Side-chain swaps in a minibinder against a phage tail assembly protein

The target was a phage tail assembly protein from bacteria.

Target sequence: MENTTKLELLFPVTVNGTTYQVLNIRRSKVKDRLAVSKLNLSDEEREIRLLSNLCEVAPEVLQELDEKDYQALQRAYLDFFK

Starting minibinder: DEELRERVKAIARRVGREHGLSENIVELMEGAVDHVFSTGDEEAIAELRSEELPPDQAVDAVLDAAGDPVFARARRAWEAAQ

Co-folded model of the target and the binder:
Amino acid sequence: MENTTKLELLFPVTVNGTTYQVLNIRRSKVKDRLAVSKLNLSDEEREIRLLSNLCEVAPEVLQELDEKDYQALQRAYLDFFK
Amino acid sequence: DEELRERVKAIARRVGREHGLSENIVELMEGAVDHVFSTGDEEAIAELRSEELPPDQAVDAVLDAAGDPVFARARRAWEAAQ
């Protein structure tokens, strides 16, 4: 069983010359949550940092997502807890 | 505790909607329940097992226990709705 979920974007994004059509999000570990808990960031910024780490992309990639794709990413993450 | 998990998720969905919370917030609240049960937070689960726990207090317990940054926005929305 794989520790990652593939998410195909409805609205691909281009950041720094790289076009993203797919994101792959892995299951979080305790250290992933701890790494972002120490940051002096808003709740939304902390969430973006966590999810971008799990996708192994720069935070800017997630910041450029369509809201529909971002919510799909959140659902993929929540599915790991089911 | 699978039966309990599903009952608490149903409570969170109903209570969230009764308080006018958006569907995204309701989904995050259900995810917080899954998070509490999947991580095995025994103290929170024991509290949720109480037959006299009011629905709003069950939501309080879940959101207080779910420490992942993905739930912070839902916690603030719930607190604001009180």
């Amino acid at each position: 069983m794989e520790n990652t979920t593939k998410l195909e974007l409805l609205f691909p994004v281009t950041v720094n010359g790289t076009t993203y059509q797919v994101l792959n999000i892995r299951r979080s570990k305790v250290k992933d949550r701890l790494a972002v808990s120490k940051l002096n960031l808003s709740d939304e910024e902390r969430e973006i940092r966590l999810l971008s780490n799990l996708c192994e992309v720069a935070p800017e990639v997630l910041q450029e997502l369509d809201e529909k794709d971002y919510q799909a990413l959140q659902r993929a993450y929540l599915d790991f807890f089911k | 505790d699978e039966e309990l998990r599903e009952r608490v998720k149903a409570i969170a969905r109903r209570v969230g909607r009764e308080h006018g919370l958006s569907e995204n917030i309701v989904e995050l609240m259900e995810g917080a329940v899954d998070h509490v049960f999947s991580t095995g937070d025994e103290e929170a689960i024991a509290e949720l097992r109480s037959e006299e726990l009011p629905p709003d207090q069950a939501v309080d317990a879940v959101l207080d226990a779910a420490g992942d940054p993905v739930f912070a926005r839902a916690r603030r929305a719930w607190e604001a709705a009180q």

All structures and effects described here came from computation, and none was measured in an experiment.

The first design swapped D to L at binder position 34 and F to N at position 71, and predicted affinity decreased sharply against the starting sequence. In helix 2, D34 had rested against the target's F81 and K82, while F71 in helix 5 had covered the target's L78 and F81. Afterwards the binder could not be placed reliably. Trading an aromatic ring for a small polar amide plausibly hurt on that hydrophobic patch, but either swap could have been responsible. The start remained the template, meaning the best design so far and the basis for the next.

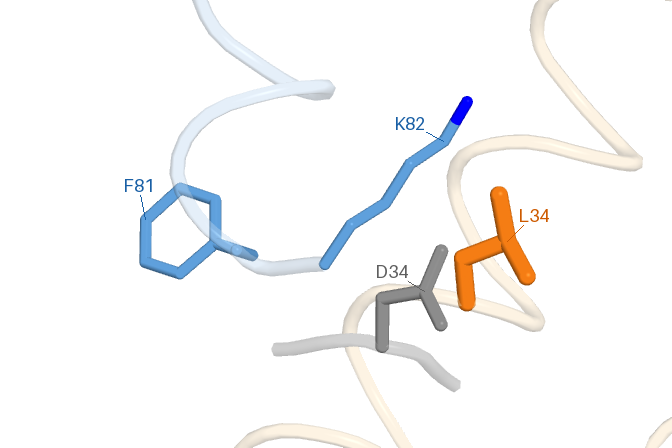
D to L at position 34 beside target F81 and K82, with the old side chain gray, the new one orange and target residues blue. Here and below, any dashes link polar atoms that lie close in one sampled model; the text follows the consensus of the predictions, so the two can differ.

Swapping N to H at position 24, in helix 2, left predicted affinity about the same. Histidine preserved asparagine's hydrogen bond to the target's Q74 and added contact with its Q71. Both side chains can donate and accept hydrogen bonds, which probably let one stand in for the other. The template kept N24.

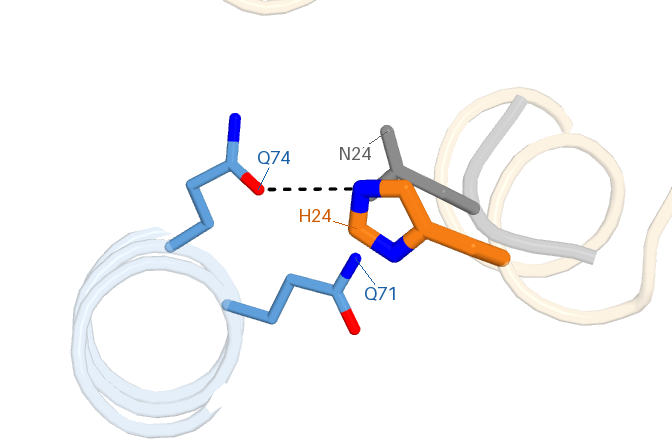
N to H at position 24, with target Q71 and Q74.

With E to R at position 27, also in helix 2, the design came out behind in the prediction. Glutamate had formed a salt bridge with the target's R75. Arginine still lay against R75, but now positive charge faced positive charge, so an attraction had likely become a repulsion.

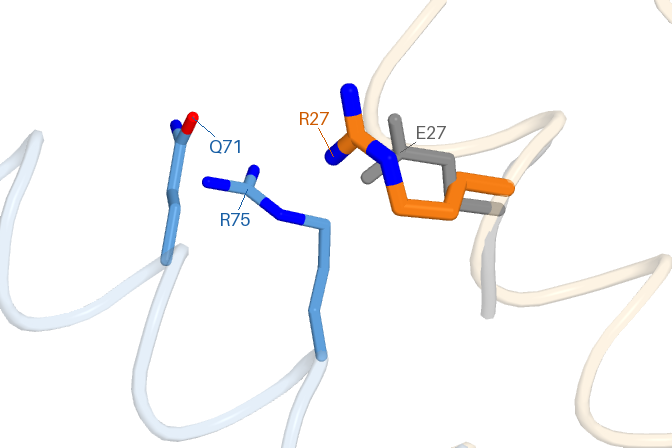
E to R at position 27, with target Q71 and R75.

Next came D to A at position 34 together with F to L at position 71, for a large predicted loss. The contacts with the target's L78, F81 and K82 gave way to an uncertain binding arrangement. Leucine is hydrophobic but lacks phenylalanine's broad, flat face, and alanine has less reach than aspartate, so either may have left the patch poorly covered.

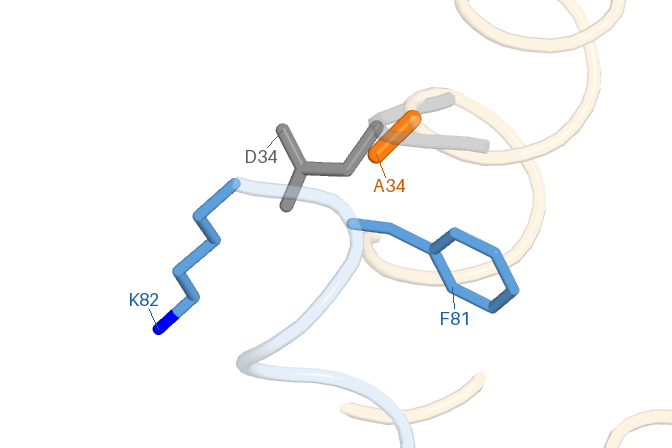
D to A at position 34, with target F81 and K82.

N to T at position 24 was predicted to impair binding severely. The hydrogen bond to the target's Q74 disappeared, and threonine only grazed its Q71. Threonine is polar too, but it branches close to the backbone and probably could not reach as asparagine and histidine had.

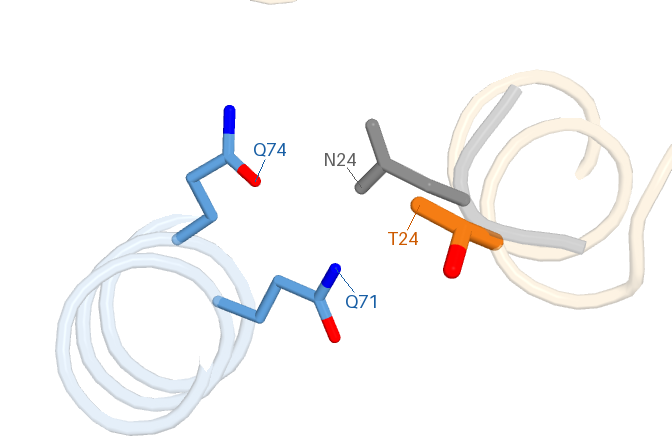
N to T at position 24, with target Q71 and Q74.

For S to I at position 38, further along helix 2, the predicted effect was strongly negative. Both residues touched the target's F81, so the contacts alone did not explain it. One possibility is that a bulky, branched side chain fitted poorly in the space serine had occupied.

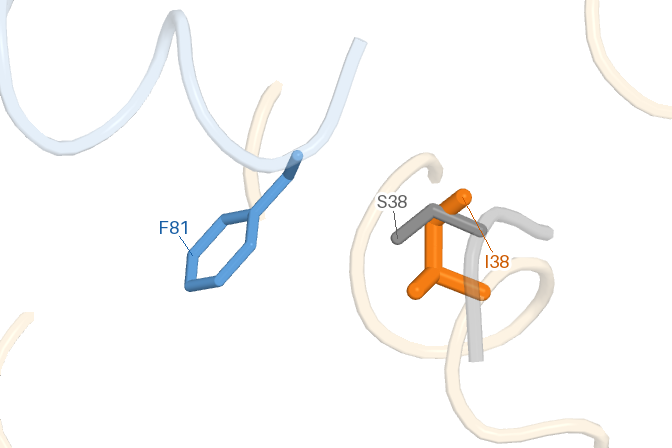
S to I at position 38, with target F81.

H to Y at position 35 increased predicted affinity. This helix 2 residue leaned against the target's F81 both before and after. With the partner unchanged, the gain may have come from tyrosine's larger, less polar ring making a better aromatic contact. This design became the template, carrying Y35 forward.

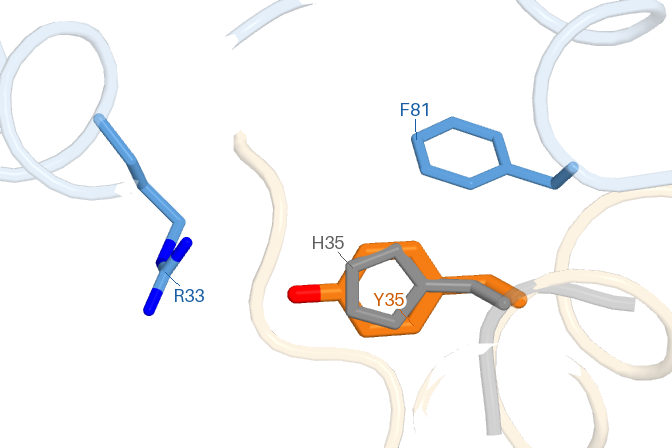
H to Y at position 35, with target R33 and F81.

The following design combined N to H at position 24 with L to H at position 28, and it fell far behind the new template in the prediction. N24 had touched the target's Q71 and hydrogen-bonded to its Q74, while L28, a turn along helix 2, had only brushed target Q74 and L78. The variant gave no dependable complex from which to read new contacts.

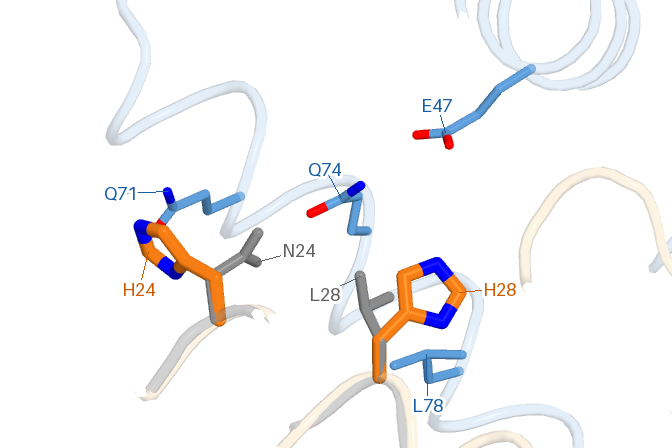
N to H at position 24 and L to H at position 28, overlaid on the earlier design's pose, with target E47, Q71, Q74 and L78.

L to H at position 28 on its own brought a large predicted loss, again without a trustworthy placement. It was therefore enough to upset this template without any change at position 24. Leucine's faint contact with the target's Q74 and L78 offered little explanation for so large an effect.

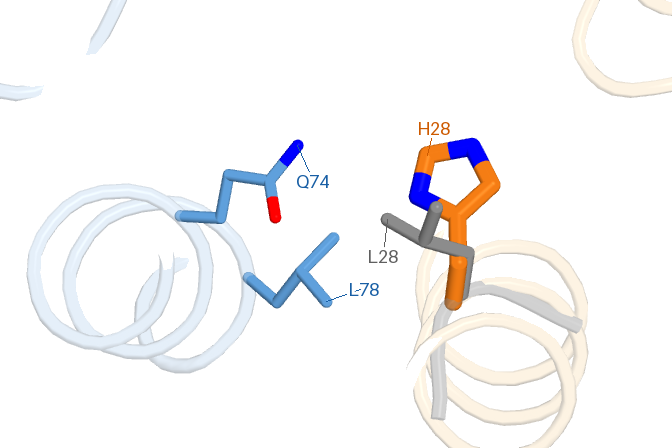
L to H at position 28, overlaid on the earlier design's pose, with target Q74 and L78.

When D to Q at position 34 was paired with P to K at position 69, predicted affinity decreased steeply. D34 had touched the target's F81, and P69 in helix 5 had nestled against its R33, R46 and L50. The new binding geometry was unresolved. Lysine near these arginines could be repelled, and it lacks proline's rigidity, though its effect could not be separated from the glutamine's.

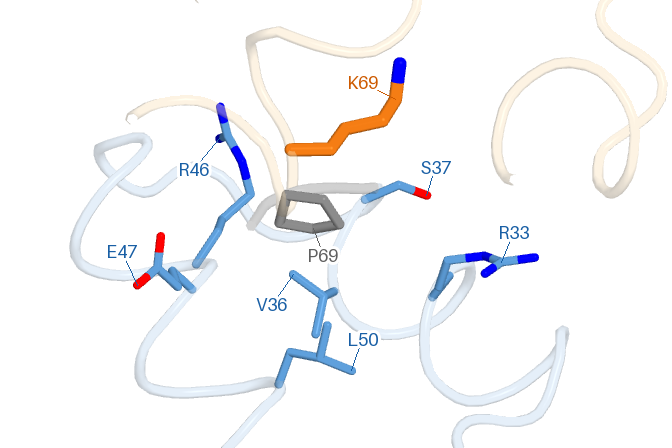
P to K at position 69, with target R33, V36, S37, R46, E47 and L50.

S to V at position 38 had a negative predicted effect. In this template, serine both touched the target's F81 and hydrogen-bonded to its backbone, and valine kept only the nonpolar contact. Elsewhere, the binder's P69 traded target R33 for E47, and its R76 stopped resting against target D43. Like isoleucine, valine branches at the beta carbon, which suggested that this shape suited the site poorly.

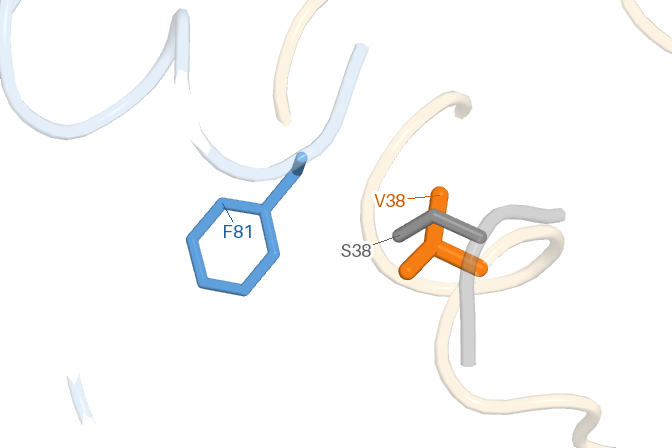
S to V at position 38, with target F81.

A large predicted loss followed the swap of E to S at position 27. Short, neutral serine scarcely reached the target's R75, and the salt bridge was gone. The binder's N24 also lost its hydrogen bond to target Q74, while P69 and R76 changed contacts as in the previous design. Together with the arginine result, this pointed to a need for negative charge at position 27.

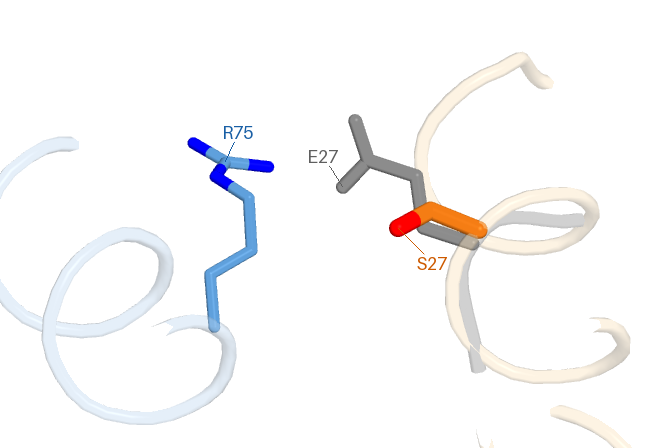
E to S at position 27, with target R75.

L to H at position 28 combined with S to A at position 38 was predicted to improve binding. Histidine settled against the target's Q74 and L78, which leucine had only skimmed. Alanine stayed against the target's F81 without serine's backbone hydrogen bond, and the binder's P69 lost touch with target R33.

The same histidine had been a large loss on the same template, so its effect depended on position 38. Small, helix-favoring alanine may have steadied helix 2 or let it sit differently. Alanine was never tried alone, however, so the gain belonged to the pair. The template now carried H28, Y35 and A38.

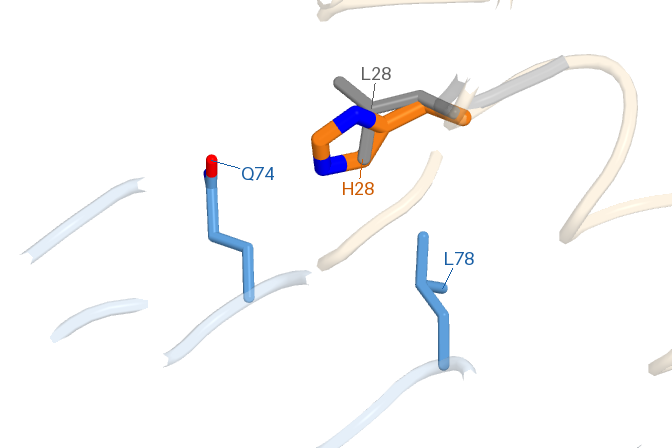
L to H at position 28, with target Q74 and L78.

A design with D to N at position 34 and D to V at position 68 came out far behind in the prediction. D34 had adjoined the target's F81 and K82, and the loop residue D68 had lain against the target's Y77 and hydrogen-bonded to it. No reliable complex emerged. Valine's side chain cannot form that bond, but both swaps also removed a negative charge, and neither could be singled out.

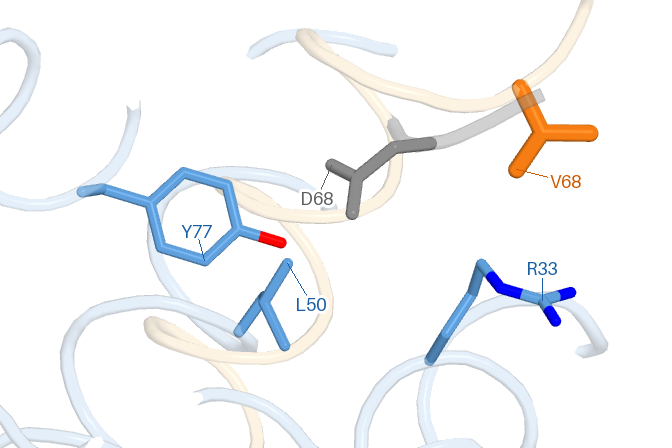
D to V at position 68, overlaid on the earlier design's pose, with target R33, L50 and Y77.

Changing E to R at position 2, in helix 1, greatly decreased predicted affinity. Glutamate had made no lasting contact with the target, yet the variant could not be placed with any certainty. The contacts did not account for this, although added positive charge might be unfavorable against a site rich in arginine.

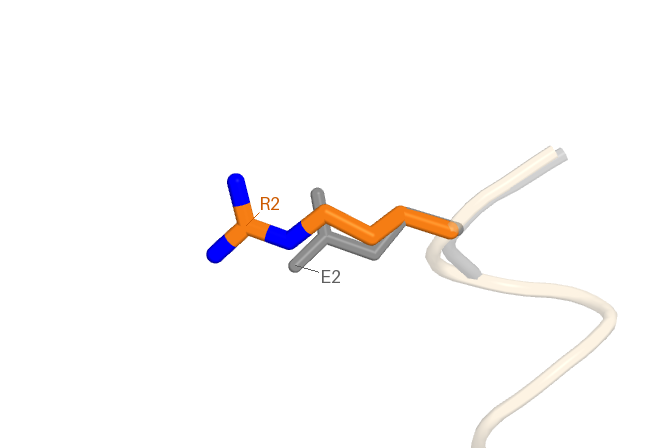
E to R at position 2, overlaid on the earlier design's pose, with no target residue near enough to draw.

The predicted effect of N to H at position 24 plus V to A at position 62 was strongly negative. Here N24 had touched only the target's Q71, and V62 in helix 4 had no consistent target partner. How the variant sat was unclear. Histidine had been tolerated at position 24 in the starting design, so a loss of internal support from valine was plausible, but the template had changed since then and the cause stayed open.

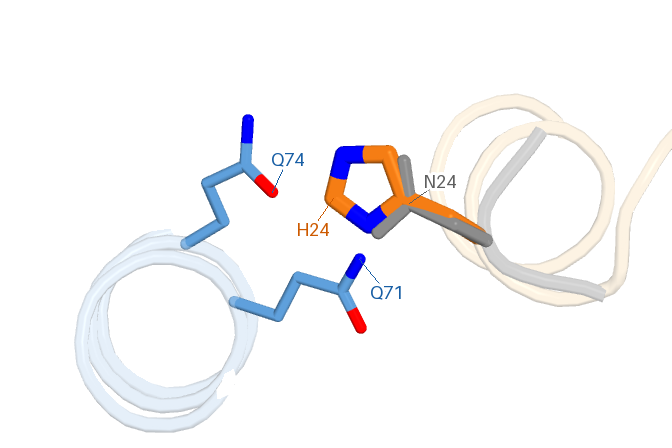
N to H at position 24, overlaid on the earlier design's pose, with target Q71 and Q74.

E to R at position 18, in helix 1, was predicted to impair binding heavily. Neither residue held a steady contact with the target, but the binder shifted its position. The effect was presumably indirect, perhaps acting through overall charge or the binder's own fold.

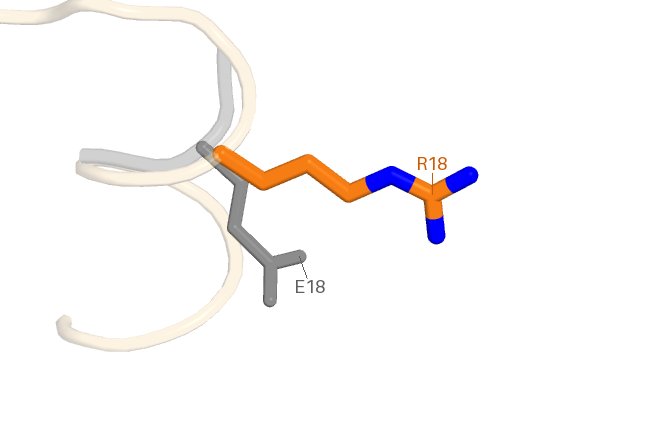
E to R at position 18, with the old binder overlaid on the new pose and no target residue near enough to draw.

The best design overall carried L to H at position 28, H to Y at position 35 and S to A at position 38. It came out far ahead of the start in the prediction, and its interface was modelled with confidence.

Final minibinder: DEELRERVKAIARRVGREHGLSENIVEHMEGAVDYVFATGDEEAIAELRSEELPPDQAVDAVLDAAGDPVFARARRAWEAAQ

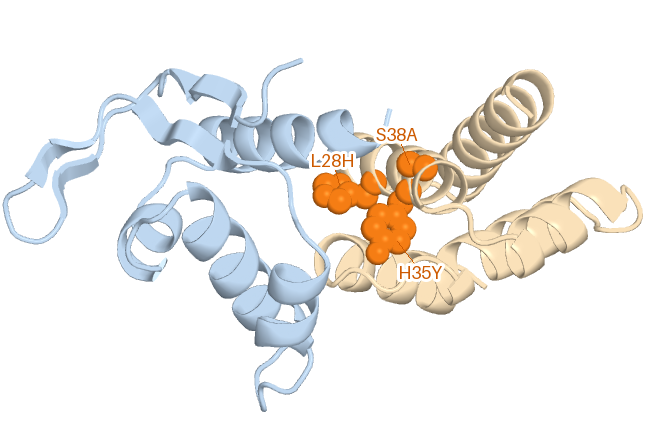
The whole final complex, with the target pale blue, the binder pale orange and side chains that differ from the start as orange spheres.

The predictions favored a binder that covered the target's L78 and F81 with rings and matched the nearby charges. In helix 2, that meant tyrosine at position 35 and a small residue at 38 against target F81, with glutamate at 27 opposite target R75. Histidine at 28 met target Q74 and L78, but was favored only alongside alanine at 38. Position 24 suited a polar residue with asparagine's reach, although its hydrogen bond to target Q74 was absent from the final design.

The rest of the modelled interface placed the binder's D34 against target F81 and K82, and its D68 in a hydrogen bond with target Y77. In helix 5, nonpolar P69 met target R46 and L50, V70 met target E47 and Y77, F71 met target L78, and A72 met target D43, which also formed a salt bridge with the binder's R76. Positions 34, 68, 69 and 71 were changed only in paired swaps, and 70, 72 and 76 never, so their individual needs were less certain.

The predictions disfavored beta-branched residues at positions 24 and 38, losing the negative charge at 27, and replacing glutamate with arginine at 2 or 18, even though neither of those positions steadily touched the target.